The surface covered by the nanobody ran from the target's first strand across the faces of two helices, where exposed leucines lay among lysine and arginine side chains. The target was a type II toxin-antitoxin RelE/ParE family toxin from Bacillota.

Target sequence: MYSLVLSKSSQKFLKKISDKGLMDKIRTELARIKEDYTIGSRKTGDLKGFWSLDVYYNKTNYEICYELIEDKGKFILVVLIGTRENFYKEVKRYIKTKH

Starting nanobody: QVQLVESGGGLVQAGGSLRLSCAASGRSASDLTVGWFRQAQGKEREFVATIISDGGRTYYTNSVKGRFTISRDDATNTVYLQMNSLKPEDTAIYYCAAFDFVFEDDASYKAFYEYWGQGTQVTVSS

The two are predicted to dock like this:
């Protein structure tokens, strides 16, 4: 079974949330990813190896980007949670800073 | 779902010790990040200690470092808070709390915790 781990960027996003309903919705979707990571969409091209799940709440579309990490045990790393604007660019920035 | 039940609170003299227990059910405590928070009368609930799921790393608030130890017993599905060298300012209701995820940093932010116990009173007299 995979553990689910939040990156610092994902944690920062969650700490900004004041809406309990949004926090509860995101927690629910993170739990769904932990149970079955294939519920998201597999990314291709520059984002190959990553997955994303769209979360619609209160007229805003949020996105959860994650990857599977197996070299130190099996876990799901949630690399970014945010709104859809500049999502591709932000994920690429994350990849660049981790290498 | 996850249920948390605290026990072990009570009245103790300054300098004394208590061990709080948090019995988890519905999930293995080793699959959760589990923390202790406390709330003194008239104050906000504050972080005390946490043990995270990915290998049992522990974090403490500065005022309890060296005096309190958080631990987990997987066989009994129980998280403990050993409180030594107790001071009157440690007087509070102590809450066990948990959530499903592991953070890369310490898990001191109470808004992340989804499951909460009922609380157990600790009173330290001088």
């Amino acid at each position: 079974m995979y553990s689910l781990v939040l990156s610092k960027s994902s944690q920062k996003f969650l700490k900004k949330i004041s809406d309990k309903g949004l926090m509860d919705k995101i927690r629910t979707e993170l739990a769904r990813i932990k149970e079955d990571y294939t519920i998201g969409s597999r990314k291709t091209g520059d984002l190959k190896g990553f997955w994303s799940l769209d979360v619609y709440y209160n007229k805003t579309n949020y996105e959860i980007c994650y990857e599977l990490i197996e070299d130190k045990g099996k876990f799901i790393l949630v690399v970014l949670i945010g709104t859809r604007e500049n999502f591709y660019k932000e994920v690429k920035r994350y990849i660049k800073t981790k290498h | 779902q996850v249920q948390l039940v605290e026990s072990g609170g009570g009245l103790v003299q300054a300098g004394g010790s208590l061990r709080l227990s948090c019995a988890a059910s519905g999930r293995s405590a080793s699959d959760l990040t589990v923390g202790w928070f406390r709330q003194a009368q008239g104050k906000e609930r504050e972080f005390v200690a946490t043990i995270i799921s990915d290998g049992g790393r522990t974090y403490y608030t500065n005022s309890v470092k060296g005096r309190f130890t958080i631990s987990r017993d997987d066989a009994t599905n129980t998280v403990y808070l050993q409180m030594n060298s107790l001071k009157p300012e440690d007087t509070a209701i102590y809450y066990c709390a948990a959530f499903d995820f592991v953070f890369e940093d310490d898990a001191s932010y109470k808004a992340f915790y989804e499951y909460w116990g009922q609380g157990t009173q600790v009173t330290v007299s001088s």

All structures and binding effects described here were model predictions, and experiments might show otherwise. Residues are numbered sequentially along each chain, without an antibody numbering scheme.

The nanobody bound mainly through CDR3, the loop that included positions 99 to 114. Its backbone paired with target Leu4 and Leu6, while its aromatic side chains reached the helices. Each mutant was built from and compared with the best design so far, called the template.

The first mutant combined Asp54Arg in CDR2 with Glu114Arg. Asp54 had no steady target contact, and Glu114 lay against target Arg27. The pair was predicted to favor binding and became the template. Arg54 now rested on target Phe75, Arg114 only grazed target Arg27, and binder Phe101 gained contact with target Leu6. Arginine's long, flat-ended side chain suits an aromatic neighbor, which may explain the gain.

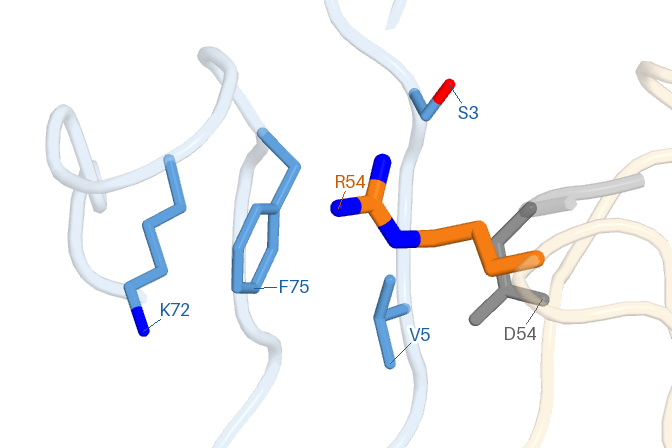
Asp54Arg is shown near target Lys72 and Phe75, with the old side chain gray, the new one orange and target residues blue. In every panel, a dashed line is a polar contact in that particular model; only those that persist from model to model count as bonds in the text.

Asp100Glu was next paired with Phe112Tyr. The backbone of Asp100 hydrogen-bonded to target Lys34, and Phe112 nestled among target Gln11, Leu14, Lys15 and Met23. The predicted result was weaker binding, with no reliable placement of the nanobody. A hydroxyl may have been awkward in that partly nonpolar site, although the longer acid could also have been responsible.

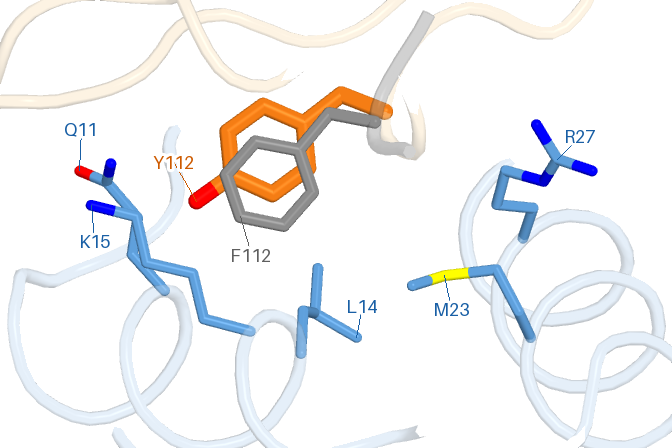
Phe112Tyr is shown with target Gln11, Leu14, Lys15 and Met23.

Asp105Tyr and Arg114Asp replaced residues that lay against target Lys8 and brushed target Arg27, respectively. Given these substitutions, the model expected greatly diminished binding and found no convincing complex. A bulky ring beside the lysine was one possible cause.

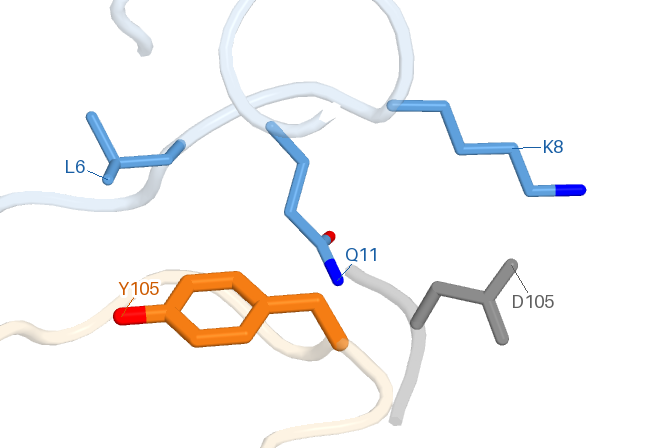
Asp105Tyr, laid onto the template's pose, is shown with target Lys8 and Gln11.

Another mutant carried Asp106Asn, Phe112Arg and Tyr113Phe. The backbone of Asp106 bonded to target Gln11, Phe112 occupied its helical site, and Tyr113 skimmed target Arg27. This variant was predicted to be a much weaker binder, and its position was uncertain. Exchanging a nonpolar ring for a positive charge beside target Leu14 and Lys15 was the likeliest liability.

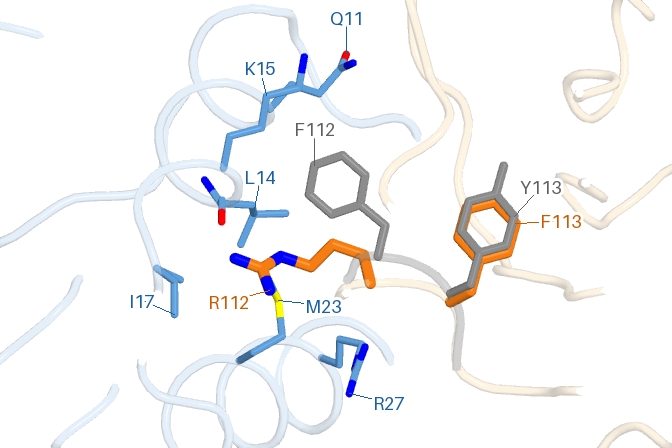
Phe112Arg and Tyr113Phe, laid onto the template's pose, are shown with target Leu14, Lys15 and Arg27.

Asp100Glu and Asp105Tyr were then combined, altering the residues that met target Lys34 and Lys8. Together they disfavored binding in the prediction and left the docking unresolved. Each had now appeared in two unfavorable mutants, but neither had been tested alone.

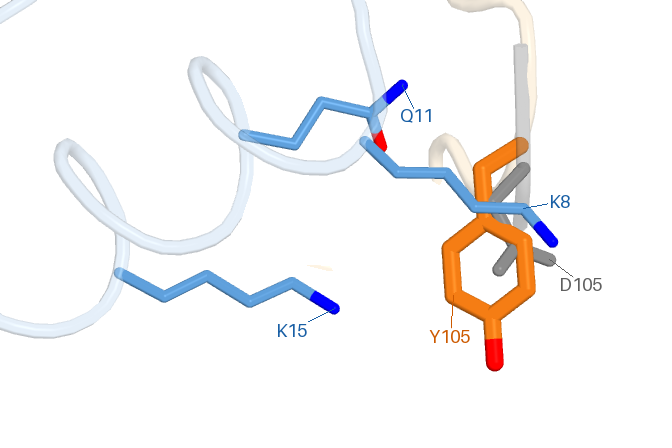
Asp105Tyr is shown with target Lys8, Gln11 and Lys15.

Phe101Tyr was introduced with Ala111Ile. Phe101 sat among target Leu4, Leu6, Arg27 and Leu30, while the backbone of Ala111 bonded to target Arg27. The computed result was far weaker binding, without a dependable pose. A hydroxyl buried among leucines would give up water without finding a good partner, a plausible cost here.

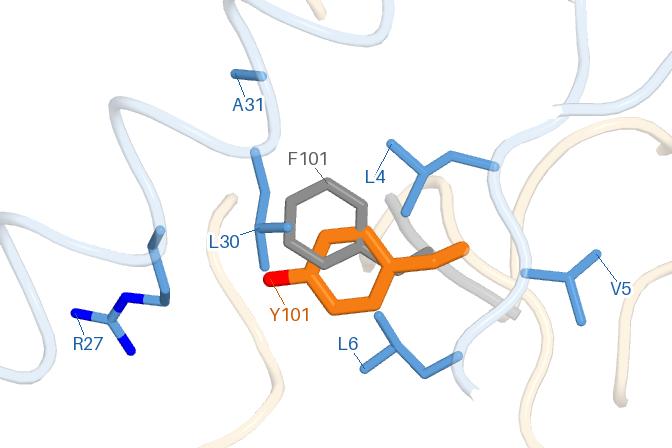
Phe101Tyr is shown with target Leu4, Leu6, Arg27 and Leu30.

Phe101Tyr appeared again with Arg27Gln in CDR1 and Arg114Lys. Binder Arg27 lay near the like charge of target Lys34, and Arg114 had little contact. The model expected sharply diminished binding and could not settle on an arrangement. Any relief of repulsion evidently failed to offset the other changes.

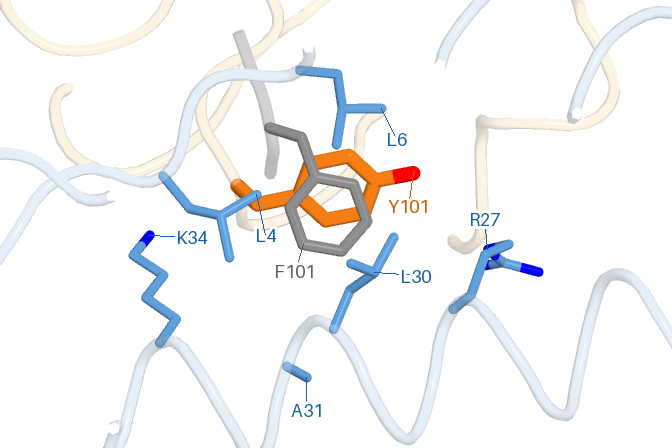
Phe101Tyr is shown with target Leu4, Leu6, Leu30 and Lys34.

Arg54Lys, Val102His and Tyr109Glu were made together. Arg54 rested on target Phe75, Val102 paired with the target strand and touched its Val5, and Tyr109 leaned on target Lys15. The mutant was a weaker predicted binder with no trustworthy pose. With such scattered sites changed, the cause could not be assigned.

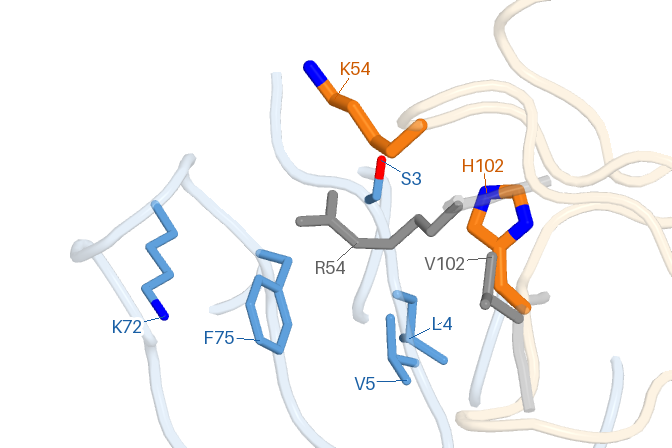
Val102His and Arg54Lys are shown with target Leu4, Val5 and Phe75.

Asp106Leu, made alone, changed a residue whose backbone bonded to target Gln11. It was predicted to disfavor binding strongly, and no well-defined complex emerged. Because leucine could in principle make the same backbone bond, the contacts did not explain this. The large nonpolar side chain may have disturbed the loop's shape.

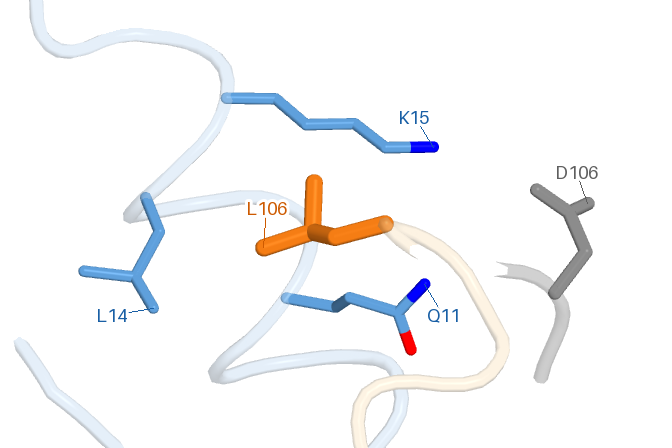
Asp106Leu, laid onto the template's pose, is shown with target Gln11, Leu14 and Lys15.

Phe101Tyr was also paired with Tyr109Glu, changing the residues in the leucine pocket and against target Lys15. Much weaker binding was predicted, again with uncertain placement. Every mutant containing Tyr101 had fared very poorly despite different companions, which implicated the hydroxyl without isolating it.

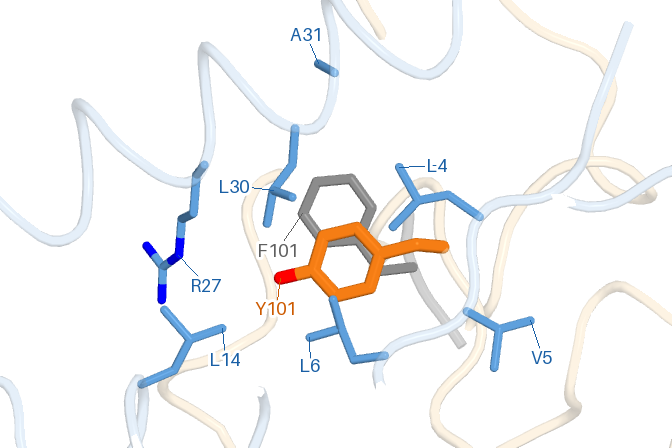
Phe101Tyr is shown with target Leu4, Leu6, Leu14 and Leu30.

Glu104His came with Tyr109Phe. Glu104 made a backbone bond with target Leu6 and touched target Ser7, while Tyr109 lay on target Lys15. The model expected diminished binding and offered no secure pose. Losing an acid near target Lys8 may have mattered, as might losing the tyrosine hydroxyl.

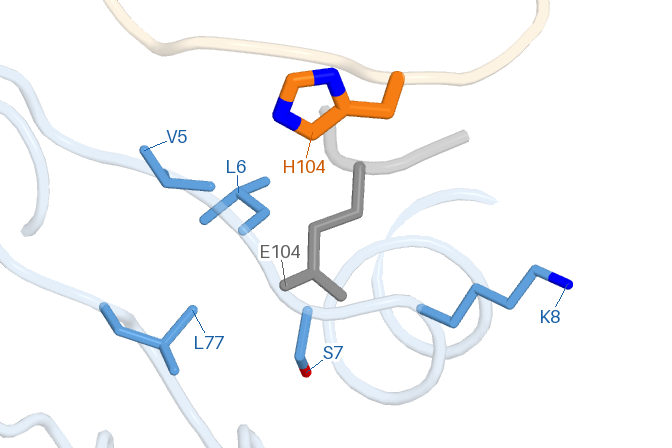
Glu104His is shown with target Leu6, Ser7 and Lys8.

Phe99Ser and Ala111Val changed a residue with no steady target contact and one whose backbone bonded to target Arg27. This mutant was predicted to be a stronger binder and became the template. Ser99 remained out of contact, while Val111 kept the bond and reached target Met23. The backbones of Glu104 and Asp105 gained bonds to target Gln11, although Asp100 lost target Lys34 and Phe112 lost target Met23. Valine may have filled spare room, but Ser99 could also have helped by reshaping the loop.

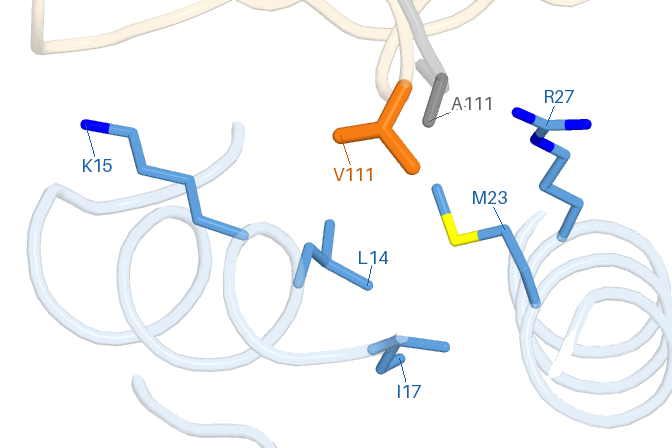
Ala111Val is shown with target Lys15, Met23 and Arg27.

Val102Asn, Asp106Pro and Tyr109Asp altered the strand-pairing residue and those meeting target Gln11 and Lys15. The combination favored predicted binding and was carried forward. Asn102 preserved the pairing and the contact with target Val5, Pro106 only brushed target Gln11, and Asp109 stayed against target Lys15. Asp100 regained its bond to target Lys34, and Val111 also reached target Lys15. Proline may have stiffened the loop, and aspartate may have complemented the lysine, though no salt bridge was seen.

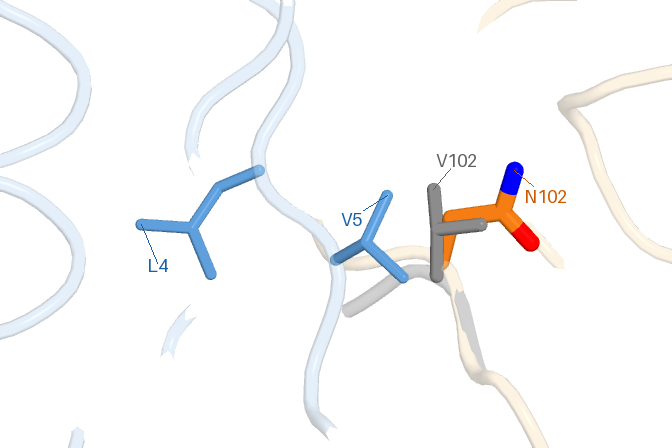
Val102Asn is shown with target Leu4 and Val5.

Phe101Leu was combined with Val111Thr. Phe101 contacted target Leu4 and Leu30, while Val111 touched target Lys15 and Met23 and bonded to target Arg27. The modelled result was far weaker binding. Leu101 met target Leu6 and Arg27 instead, Thr111 barely reached the target, and Asn102 lost its hold on target Leu4 and Val5. Asp100 traded target Lys34 for a salt bridge with target Arg27, which was also near the like charge of Arg114. Reduced nonpolar packing probably let the loop slip.

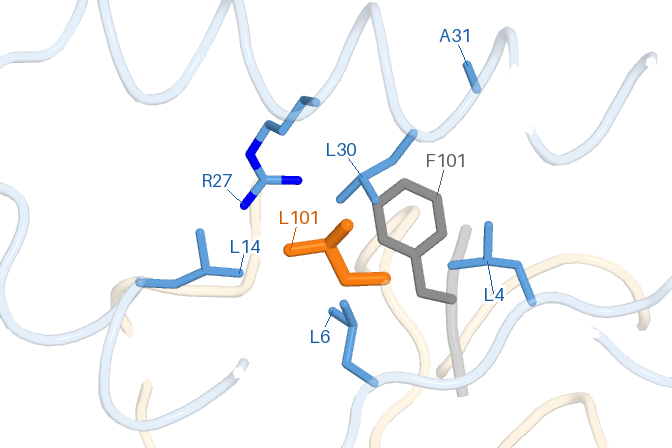
Phe101Leu is shown with target Leu4, Leu6, Arg27 and Leu30.

Arg27Asn, Phe103Met and Phe112His followed. Binder Arg27 was near target Lys34, Phe103 touched target Leu6 and Gln11, and Phe112 touched target Gln11, Leu14 and Lys15. The model expected diminished binding. Asn27 made no steady contact, and Met103 and His112 retained only target Gln11. Losing the leucine contacts probably outweighed any easing of repulsion.

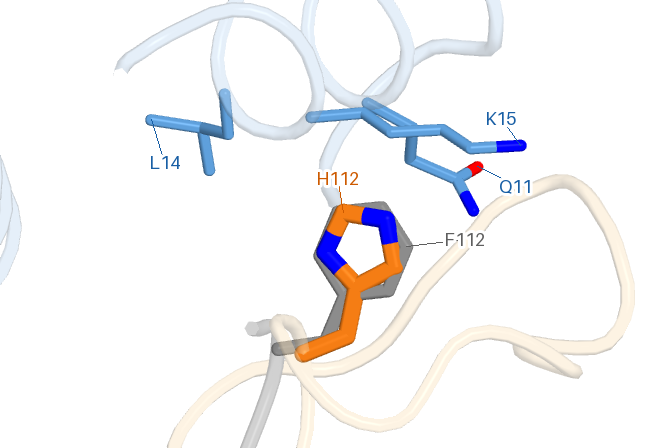
Phe112His is shown with target Gln11, Leu14 and Lys15.

Phe103Tyr alone modified the ring lying on target Leu6 and Gln11. The mutant was a stronger predicted binder and became the template. Tyr103 kept the same partners, so the contacts did not explain the gain. This site bordered a polar glutamine and may have accommodated a hydroxyl better than the leucine pocket did.

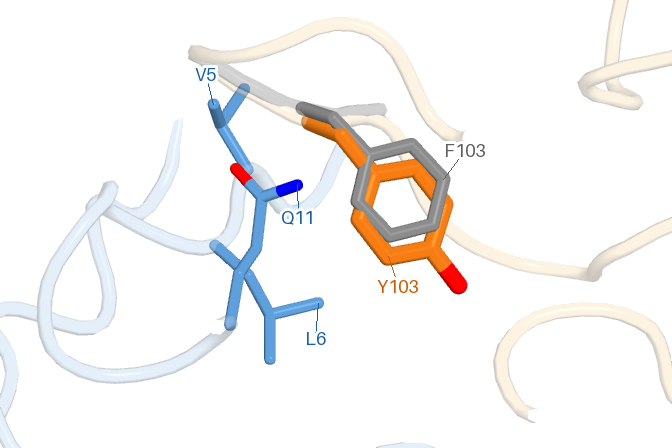
Phe103Tyr is shown with target Val5, Leu6 and Gln11.

Tyr103Trp and Asp109Tyr enlarged the residues on target Leu6 and Gln11 and on target Lys15. They were predicted to disfavor binding greatly, leaving no credible pose. Since earlier templates had tolerated Tyr109, suspicion fell chiefly on the bulk of tryptophan.

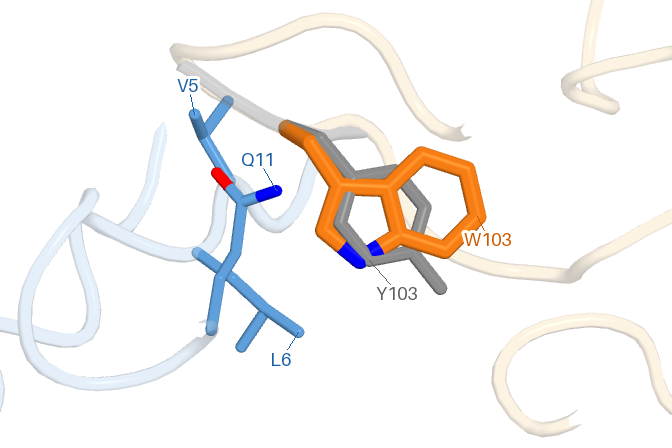
Tyr103Trp is shown with target Val5, Leu6 and Gln11.

Ser28Thr in CDR1 and Arg57Ser in CDR2 changed residues without steady contacts, and accompanied Asp105Ser at the position meeting target Lys8 and Gln11. Predicted binding was essentially unaltered, and the template was retained. Thr28 and Ser57 stayed out of contact. Ser105 lost target Lys8 but kept the backbone bond to target Gln11, suggesting that the acid was dispensable.

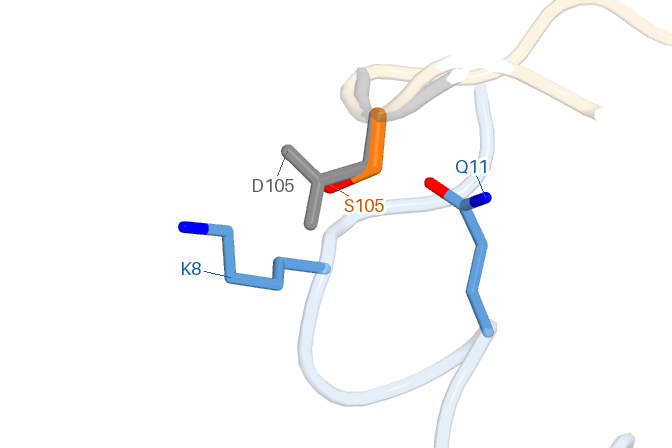
Asp105Ser is shown with target Lys8 and Gln11.

The best design overall carried Asp54Arg, Phe99Ser, Val102Asn, Phe103Tyr, Asp106Pro, Tyr109Asp, Ala111Val and Glu114Arg. It was predicted to bind far better than the starting nanobody, with a confidently modelled interface.

Final nanobody: QVQLVESGGGLVQAGGSLRLSCAASGRSASDLTVGWFRQAQGKEREFVATIISRGGRTYYTNSVKGRFTISRDDATNTVYLQMNSLKPEDTAIYYCAASDFNYEDPASDKVFYRYWGQGTQVTVSS

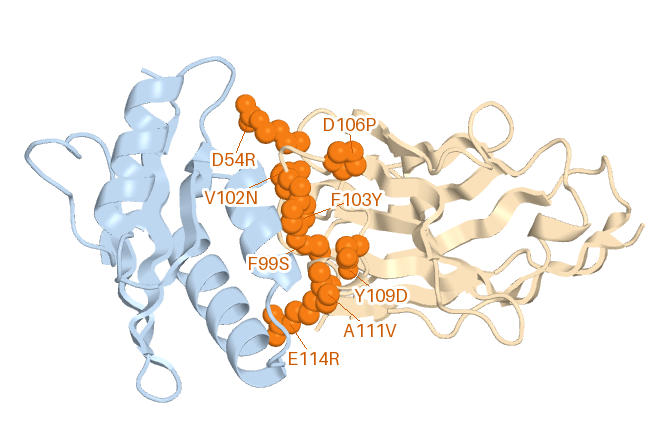
The final complex is shown with the target pale blue, the binder pale orange and the side chains that differ from the start as orange spheres.

The predictions favored a CDR3 whose backbone paired with target Leu4 and Leu6 through positions 102 and 104, flanked by well-fitted rings. These were phenylalanine at 101 in the leucine pocket, tyrosine at 103 beside target Gln11, and phenylalanine at 112 against target Leu14 and Lys15. With less certainty, since they arrived in combinations, the predictions also favored asparagine at 102, proline at 106, aspartate at 109, valine at 111, and arginine at 54 against target Phe75. Position 105 accepted a small polar residue.

The clearest substitution to avoid was leucine at 106. Mutants with tyrosine or leucine at 101, polar or charged replacements at 112, tryptophan or methionine at 103, or tyrosine at 105 also fared poorly, though always alongside other changes. Despite this surface's many positive charges, the predictions appeared to reward backbone pairing and snug nonpolar packing more than salt bridges.